Antibody Fv swaps against a Mycoplasmatota acyl carrier protein

The binder covered a largely acidic surface of acyl carrier protein from Mycoplasmatota, made of helical stretches and the loop between them, with hydrophobic side chains exposed among the charges. All structures and binding changes described here were computed predictions, and none was measured.

Target sequence: MEANKLQEIIEKIQNFTKSKVTMDSAFEDLKIDSLSLAEIVFDLEDKYGVTVADEDLMKIKKVKDIEEVFDKTLGK

Starting antibody Fv: VH: QVQLVQSGAEVKKPGASVKVSCKASGYLFIIYDMHWVRQAPGQGLEWMGRIDTGRGDTKYAPRLQDRVTMTRDTSTSTVYMELSSLRSEDTAVYYCARSRRNNIAYWGQGTTVTVSS VL: DVVMTQSPLSLPVTLGQPASISCKSSQSLVHEYGSNALNWFQQRPGQSPRRLIYWASNLDSGVPDRFSGSGSGTDFTLKISRVEAEDVGVYYCMQNIQEPVTFGQGTRLEIK

The predicted pose of the binder on its target:
């Protein structure tokens, strides 16, 4: 995933929490619930014109997992 | 696997109400919207509305908003659609369908509702 | 409301021949990031609709690659490169750029 896209993802997540967001941050620690996490992922799906598999969506626990899931979905 | 299983066929008289259920399984119920779409005999698809199953918020088609109510029960992963003041033109197959951001993908098997005098 | 207009409404096709279905919207379906909020569904006789294509050109999982979608803005096309007997049914386009979600009238594909 391109560096500028990663920065955009981090900035989007940062809007949901007062804690500092890093690639190793867990969504539970950021206090981002499953509805908010789904909203973040679905916004990115709209942006990239793709659909993440349900099984991959359920595996997202940390910020870096979003990169992994979208790299998989985009065929990278 | 995603499954949407709807309640059985209904026969109603004009002026009555009908309540159709749609039980979801195989996915995290609260993060997807559920839509209702109906199809009169020999006709195309008509969007009736959707419910955000996590928040309970609804949006209805303007033509139906005075007669339709959608609810959900998160404990049973079930969505309900109730249509009141039934008319003969409400005779149709009623489908539930799961969506992300109105991108409808998985459909229930359909529920035939017949309204006859 | 966004009006979706399909043509033809009836499409008789010889087995093994290509088929093409047009869908036109009354306003642009270009979403915020440039993707087109247009979907194609197949409804086989006696069955529920099945999504074939999303975001105008993405083939849904399990859909044969003889199906393809193209177009942008207001003009979209579904193509079947070689029609098979199992392709009989009604095809609908659907826009999800705004609510109410609206469908085309449907195109009935039949083997002649």

Numbering runs sequentially along each chain. Binder residues are marked heavy or light, and all others belong to the target.

The first mutant swapped heavy Tyr32 to Phe. The tyrosine had rested on the target's Phe42 and hydrogen-bonded to Asp54. The swap was predicted to increase affinity, and this became the running best. The ring stayed on Phe42 without the hydrogen bond, and heavy Arg100 gained contact with Thr51. The hydroxyl may have been dispensable because Asp54 already had charged partners.

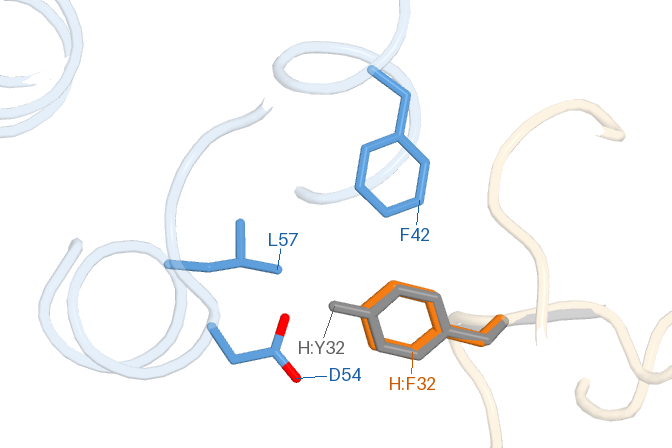
Heavy Tyr32 to Phe, with the old side chain gray, the new one orange, and target Phe42, Asp54 and Leu57 blue. Each close-up shows one of several predicted models, with close polar atoms joined by dashes; the text goes by what most predictions agree on, which may be fewer bonds.

Next came heavy Ile31 to Val, heavy Arg98 to Lys, heavy Arg101 to Asn and light Tyr54 to His. The isoleucine had touched Ser34, Leu35 and Ala38, and the tyrosine Val50 and Thr51. Heavy Arg98 had formed a salt bridge with Asp54, and heavy Arg101 with Asp43 and Asp46. Against the running best, the set was predicted to make a poorer binder. Lysine kept its bridge, but asparagine could form neither, valine left Leu35, and histidine only grazed Thr51. Lost charge pairing and thinner packing may both have contributed.

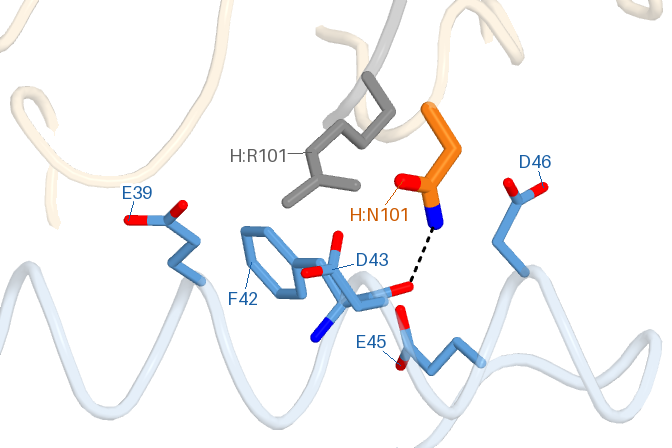
Heavy Arg101 to Asn beside target Phe42, Asp43 and Asp46.

Light Ile97 to Leu changed a residue with no lasting target contact. Predicted affinity stayed about level with the running best. Leucine did not engage the target either, and the swap was dropped.

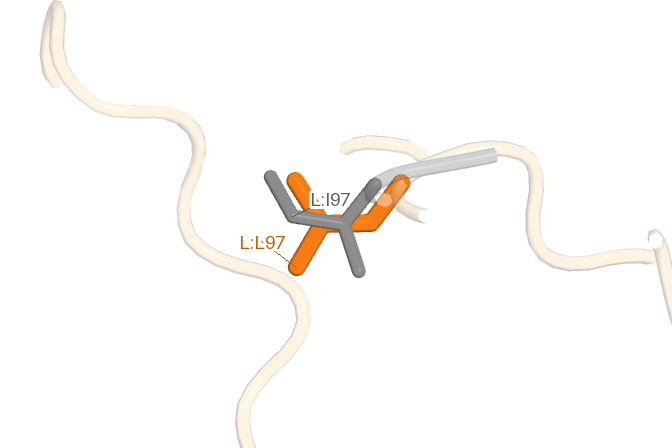
Light Ile97 to Leu, with no target residue near enough to draw.

Light Ser35 to Pro replaced a residue that had brushed Asp46 and Gly49. According to the model, binding was essentially unaffected, so the running best stood. Proline settled against Gly49 and light Tyr33 bonded to Asp43, but heavy Arg100 left Thr51, perhaps offsetting those gains.

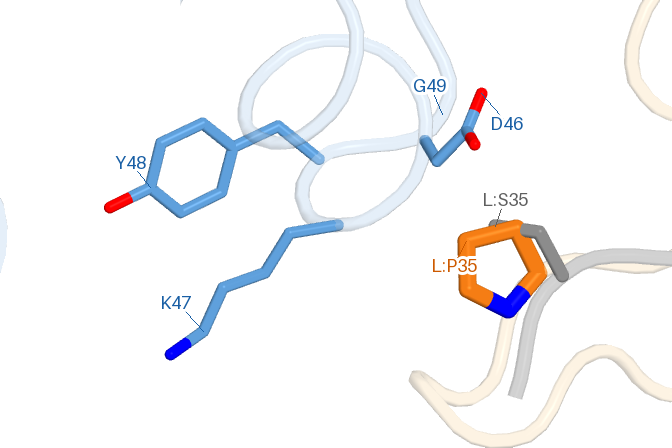
Light Ser35 to Pro near target Asp46 and Gly49.

Light Ser35 to Pro was then paired with light His31 to Asn, where the histidine had leaned on Asp46. The pair registered as a predicted improvement, and both swaps were carried forward. Asparagine hydrogen-bonded to the backbone of Asp46, proline met Gly49, and light Trp55 gained packing and a backbone bond at Val50. Since proline alone had been neutral, asparagine probably improved the fit along the target's backbone, by itself or with the proline's help.

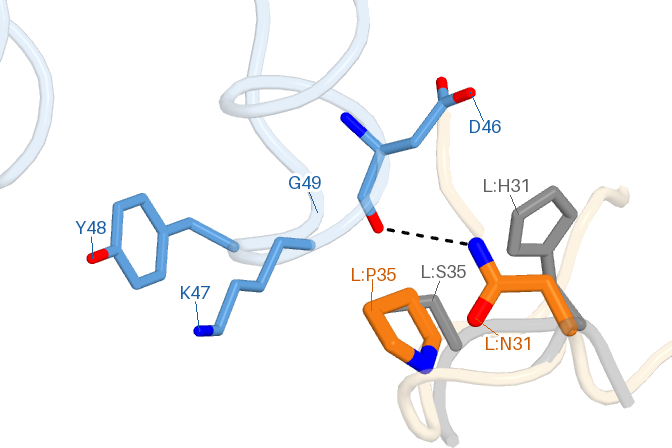
Light Ser35 to Pro and light His31 to Asn along target Asp46 through Gly49.

Heavy Thr53 to Ile and light Ile97 to Leu altered two residues lacking steady target contacts. The mutant was expected to bind about as well as the running best and was not kept. Neither new side chain engaged the target, which probably explains the result.

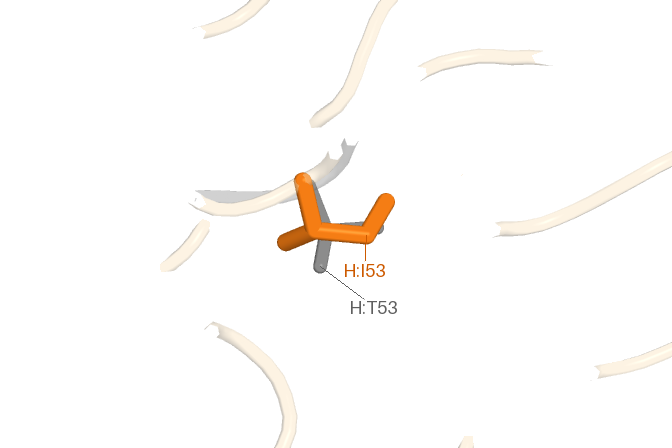
Heavy Thr53 to Ile, with no target residue in drawing range.

Another mutant combined heavy Ile30 to Gln, heavy Ile31 to Phe, heavy Arg55 to Tyr and light Tyr33 to His. The isoleucines had covered the Leu35 patch, the arginine had grazed Glu39, and the tyrosine had lain across Asp46 and Lys47. Together the swaps decreased predicted affinity. Phenylalanine kept its predecessor's contacts, but glutamine hardly reached Leu35, the new tyrosine found no partner, and histidine held only Lys47. Reduced packing was a plausible cause.

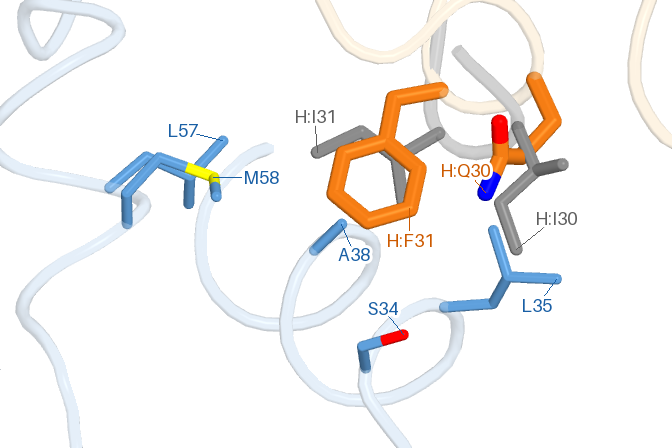
Heavy Ile31 to Phe and heavy Ile30 to Gln near target Ser34, Leu35 and Ala38.

Heavy Asp33 to Ser, heavy Thr53 to Ile, heavy Arg55 to Ser and heavy Ala105 to Asp followed. Only the arginine had reached the target, faintly, at Glu39. The combination was predicted to make a better binder, and all four swaps entered the running best. None of the new residues made steady contact, while heavy Ile31 took over Phe42 from heavy Phe32. The contacts did not explain the gain, and no single swap could be credited.

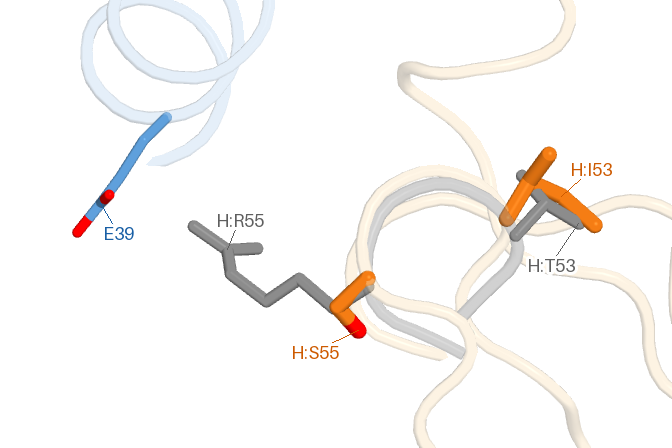
Heavy Arg55 to Ser and heavy Thr53 to Ile with target Glu39.

The next set was heavy Arg98 to Asn, heavy Arg100 to Thr, light Tyr33 to Asn and light Tyr54 to Gly. The arginines had paired with Asp54 and Glu45 respectively, and the tyrosines had covered Asp46, Lys47, Val50 and Thr51. Computed affinity sank far below the running best. The mutant could not be placed reliably on the target, so its contacts were unknown. Removing two charges and two rings probably left too little to anchor it.

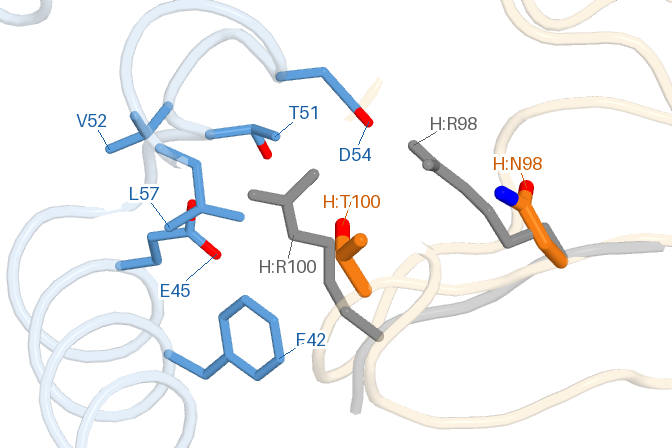
Heavy Arg100 to Thr and heavy Arg98 to Asn, overlaid on the earlier design's pose near target Glu45 and Asp54.

Heavy Tyr27 to Ser, heavy Arg101 to Ser, light Tyr33 to Leu and light Tyr54 to Ser came together. Heavy Tyr27 had skimmed Asp54, the arginine had bridged Asp43 and Asp46, and the light tyrosines had packed as before. According to the model, binding decreased sharply. The serines made only glancing contacts and leucine kept just Lys47, again suggesting a cost for losing salt bridges and aromatic packing.

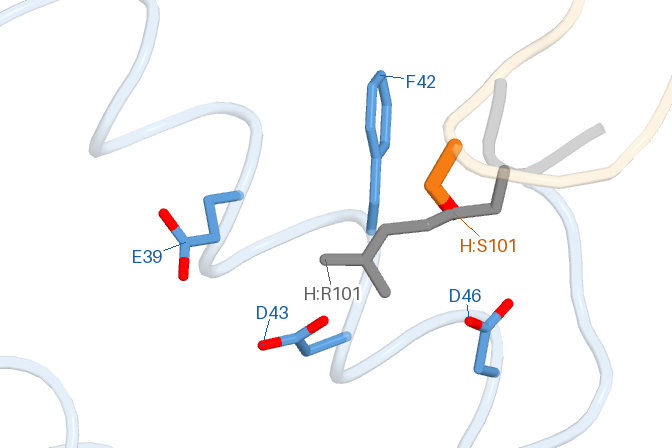
Heavy Arg101 to Ser facing target Phe42, Asp43 and Asp46.

Heavy Arg101 to Phe was tried alone. Besides bridging Asp43 and Asp46, the arginine had lain against Phe42. The result was a predicted regression from the running best. Phenylalanine retained Phe42 but lost both bridges, and light Glu32 ended up near the like-charged Asp43. Hydrophobic contact apparently could not replace positive charge here.

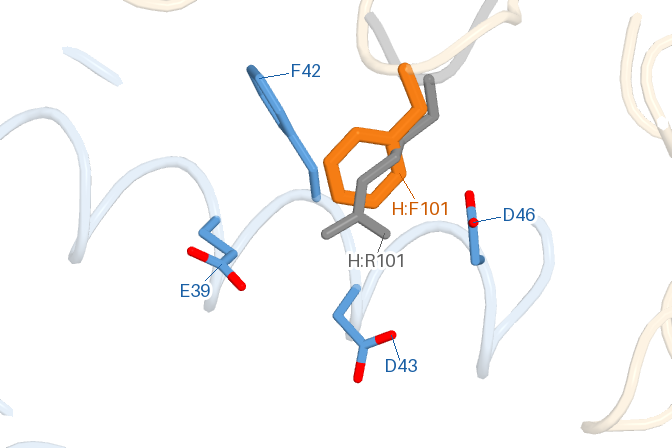
Heavy Arg101 to Phe with target Phe42, Asp43 and Asp46.

Heavy Gly54 to Glu accompanied light Tyr33 to Met. The glycine had scarcely met Leu35, while the tyrosine had spanned Asp46 and Lys47. This mutant was expected to bind much worse. Glutamate pressed against Leu35, and methionine touched only Lys47. The missing ring, the extra negative charge near an acidic target, or both could have been responsible.

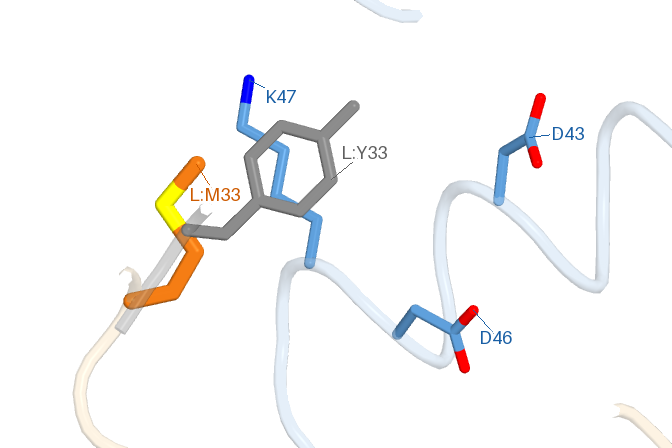
Light Tyr33 to Met near target Asp43, Asp46 and Lys47.

Heavy Arg101 to Asn was combined with light Asn58 to Tyr. The arginine had held its two aspartates, and light Asn58 had bonded to the backbone of Gly49. The swaps greatly decreased modelled affinity. Heavy Asn101 hydrogen-bonded to Asp46 and the Phe42 backbone, while light Tyr58 traded the Gly49 bond for packing against Val50. Neutral bonds seemed a poor substitute for salt bridges, and losing the Gly49 bond may have added to the cost.

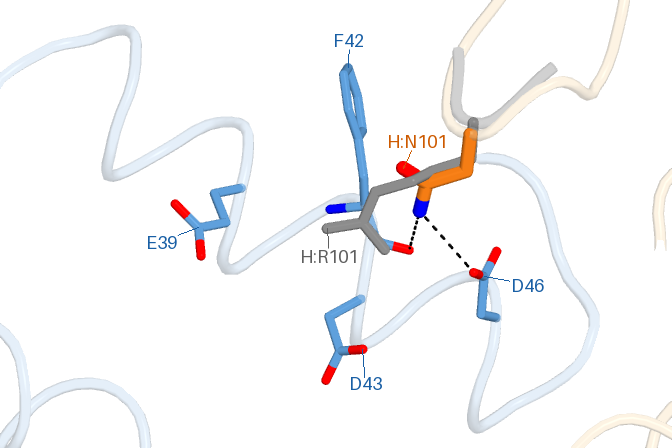
Heavy Arg101 to Asn among target Glu39, Phe42, Asp43 and Asp46.

A further mutant carried heavy Tyr27 to Asp, heavy Ile30 to Arg, heavy Arg98 to Lys and heavy Arg100 to His. The first two residues had only skimmed the target, and heavy Arg98 had bridged Asp54. Heavy Arg100 had bridged Glu45 and bonded to the Val52 backbone. Against the running best, this was predicted to be a poorer binder. Lysine preserved its bridge, whereas histidine hydrogen-bonded to Glu45 and Asp54 without a salt bridge or the Val52 bond. Its shorter, mostly neutral side chain was a possible cause, though not an isolated one.

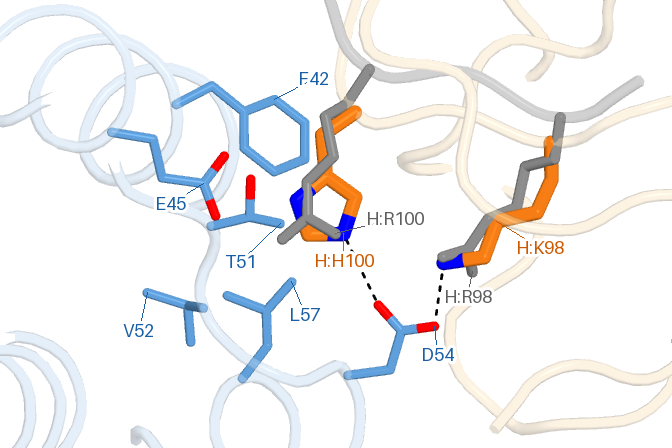
Heavy Arg100 to His and heavy Arg98 to Lys near target Glu45, Val52 and Asp54.

Heavy Arg101 to Lys and light Tyr33 to Val changed two residues that had shared Asp46, one by charge and one by packing. Predicted affinity fell far below the running best. Lysine kept both salt bridges, but valine reached only Lys47, and light Asn31 and light Trp55 lost their bonds to the target's backbone. This pointed toward the missing tyrosine, although lysine could not be ruled out.

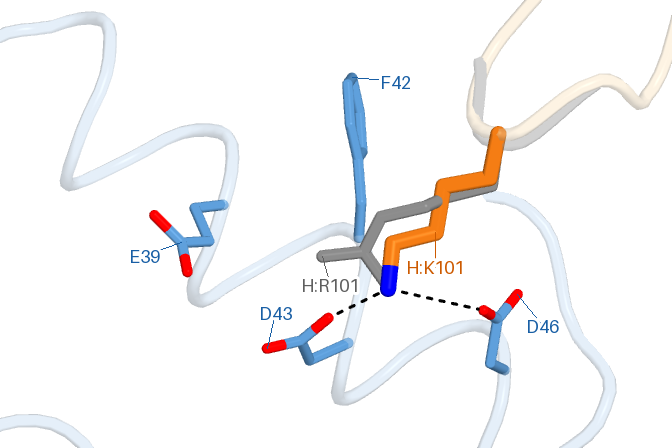
Heavy Arg101 to Lys beside target Phe42, Asp43 and Asp46.

The overall best was the eighth mutant, predicted to bind far better than the start, with a confidently modelled interface. Its heavy chain carried Tyr32 to Phe, Asp33 to Ser, Thr53 to Ile, Arg55 to Ser and Ala105 to Asp. Its light chain carried His31 to Asn and Ser35 to Pro.

Final design: VH: QVQLVQSGAEVKKPGASVKVSCKASGYLFIIFSMHWVRQAPGQGLEWMGRIDIGSGDTKYAPRLQDRVTMTRDTSTSTVYMELSSLRSEDTAVYYCARSRRNNIDYWGQGTTVTVSS VL: DVVMTQSPLSLPVTLGQPASISCKSSQSLVNEYGPNALNWFQQRPGQSPRRLIYWASNLDSGVPDRFSGSGSGTDFTLKISRVEAEDVGVYYCMQNIQEPVTFGQGTRLEIK

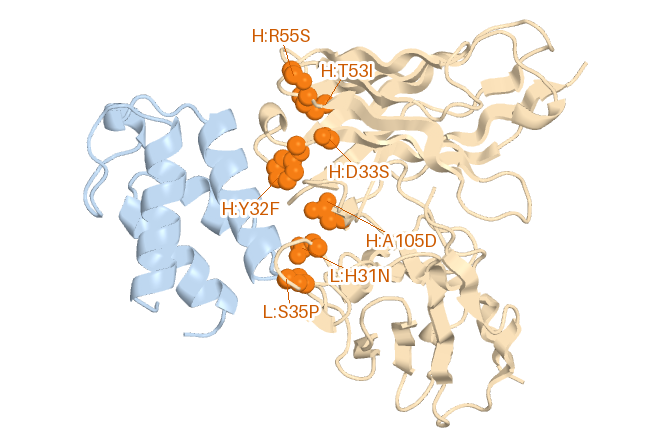
The whole final complex, with the target pale blue, the binder pale orange and side chains that differ from the start as orange spheres.

The predictions favored positive side chains facing the target's acids: heavy Arg98 at Asp54, heavy Arg100 at Glu45, and heavy Arg101 at Asp43 and Asp46, with only the last tested alone. Hydrophobic heavy Ile31 covered Ala38, Phe42 and Leu57, and Phe was preferred to Tyr at heavy position 32. On the light chain, they favored aromatic packing from light Tyr33, light Tyr54 and light Trp55, plus short polar side chains that bond to the target's backbone, namely light Asn31 (alongside light Pro35) and light Asn58. They argued against neutralizing the three arginines or replacing either of those tyrosines, although the tyrosines were only ever changed along with other residues.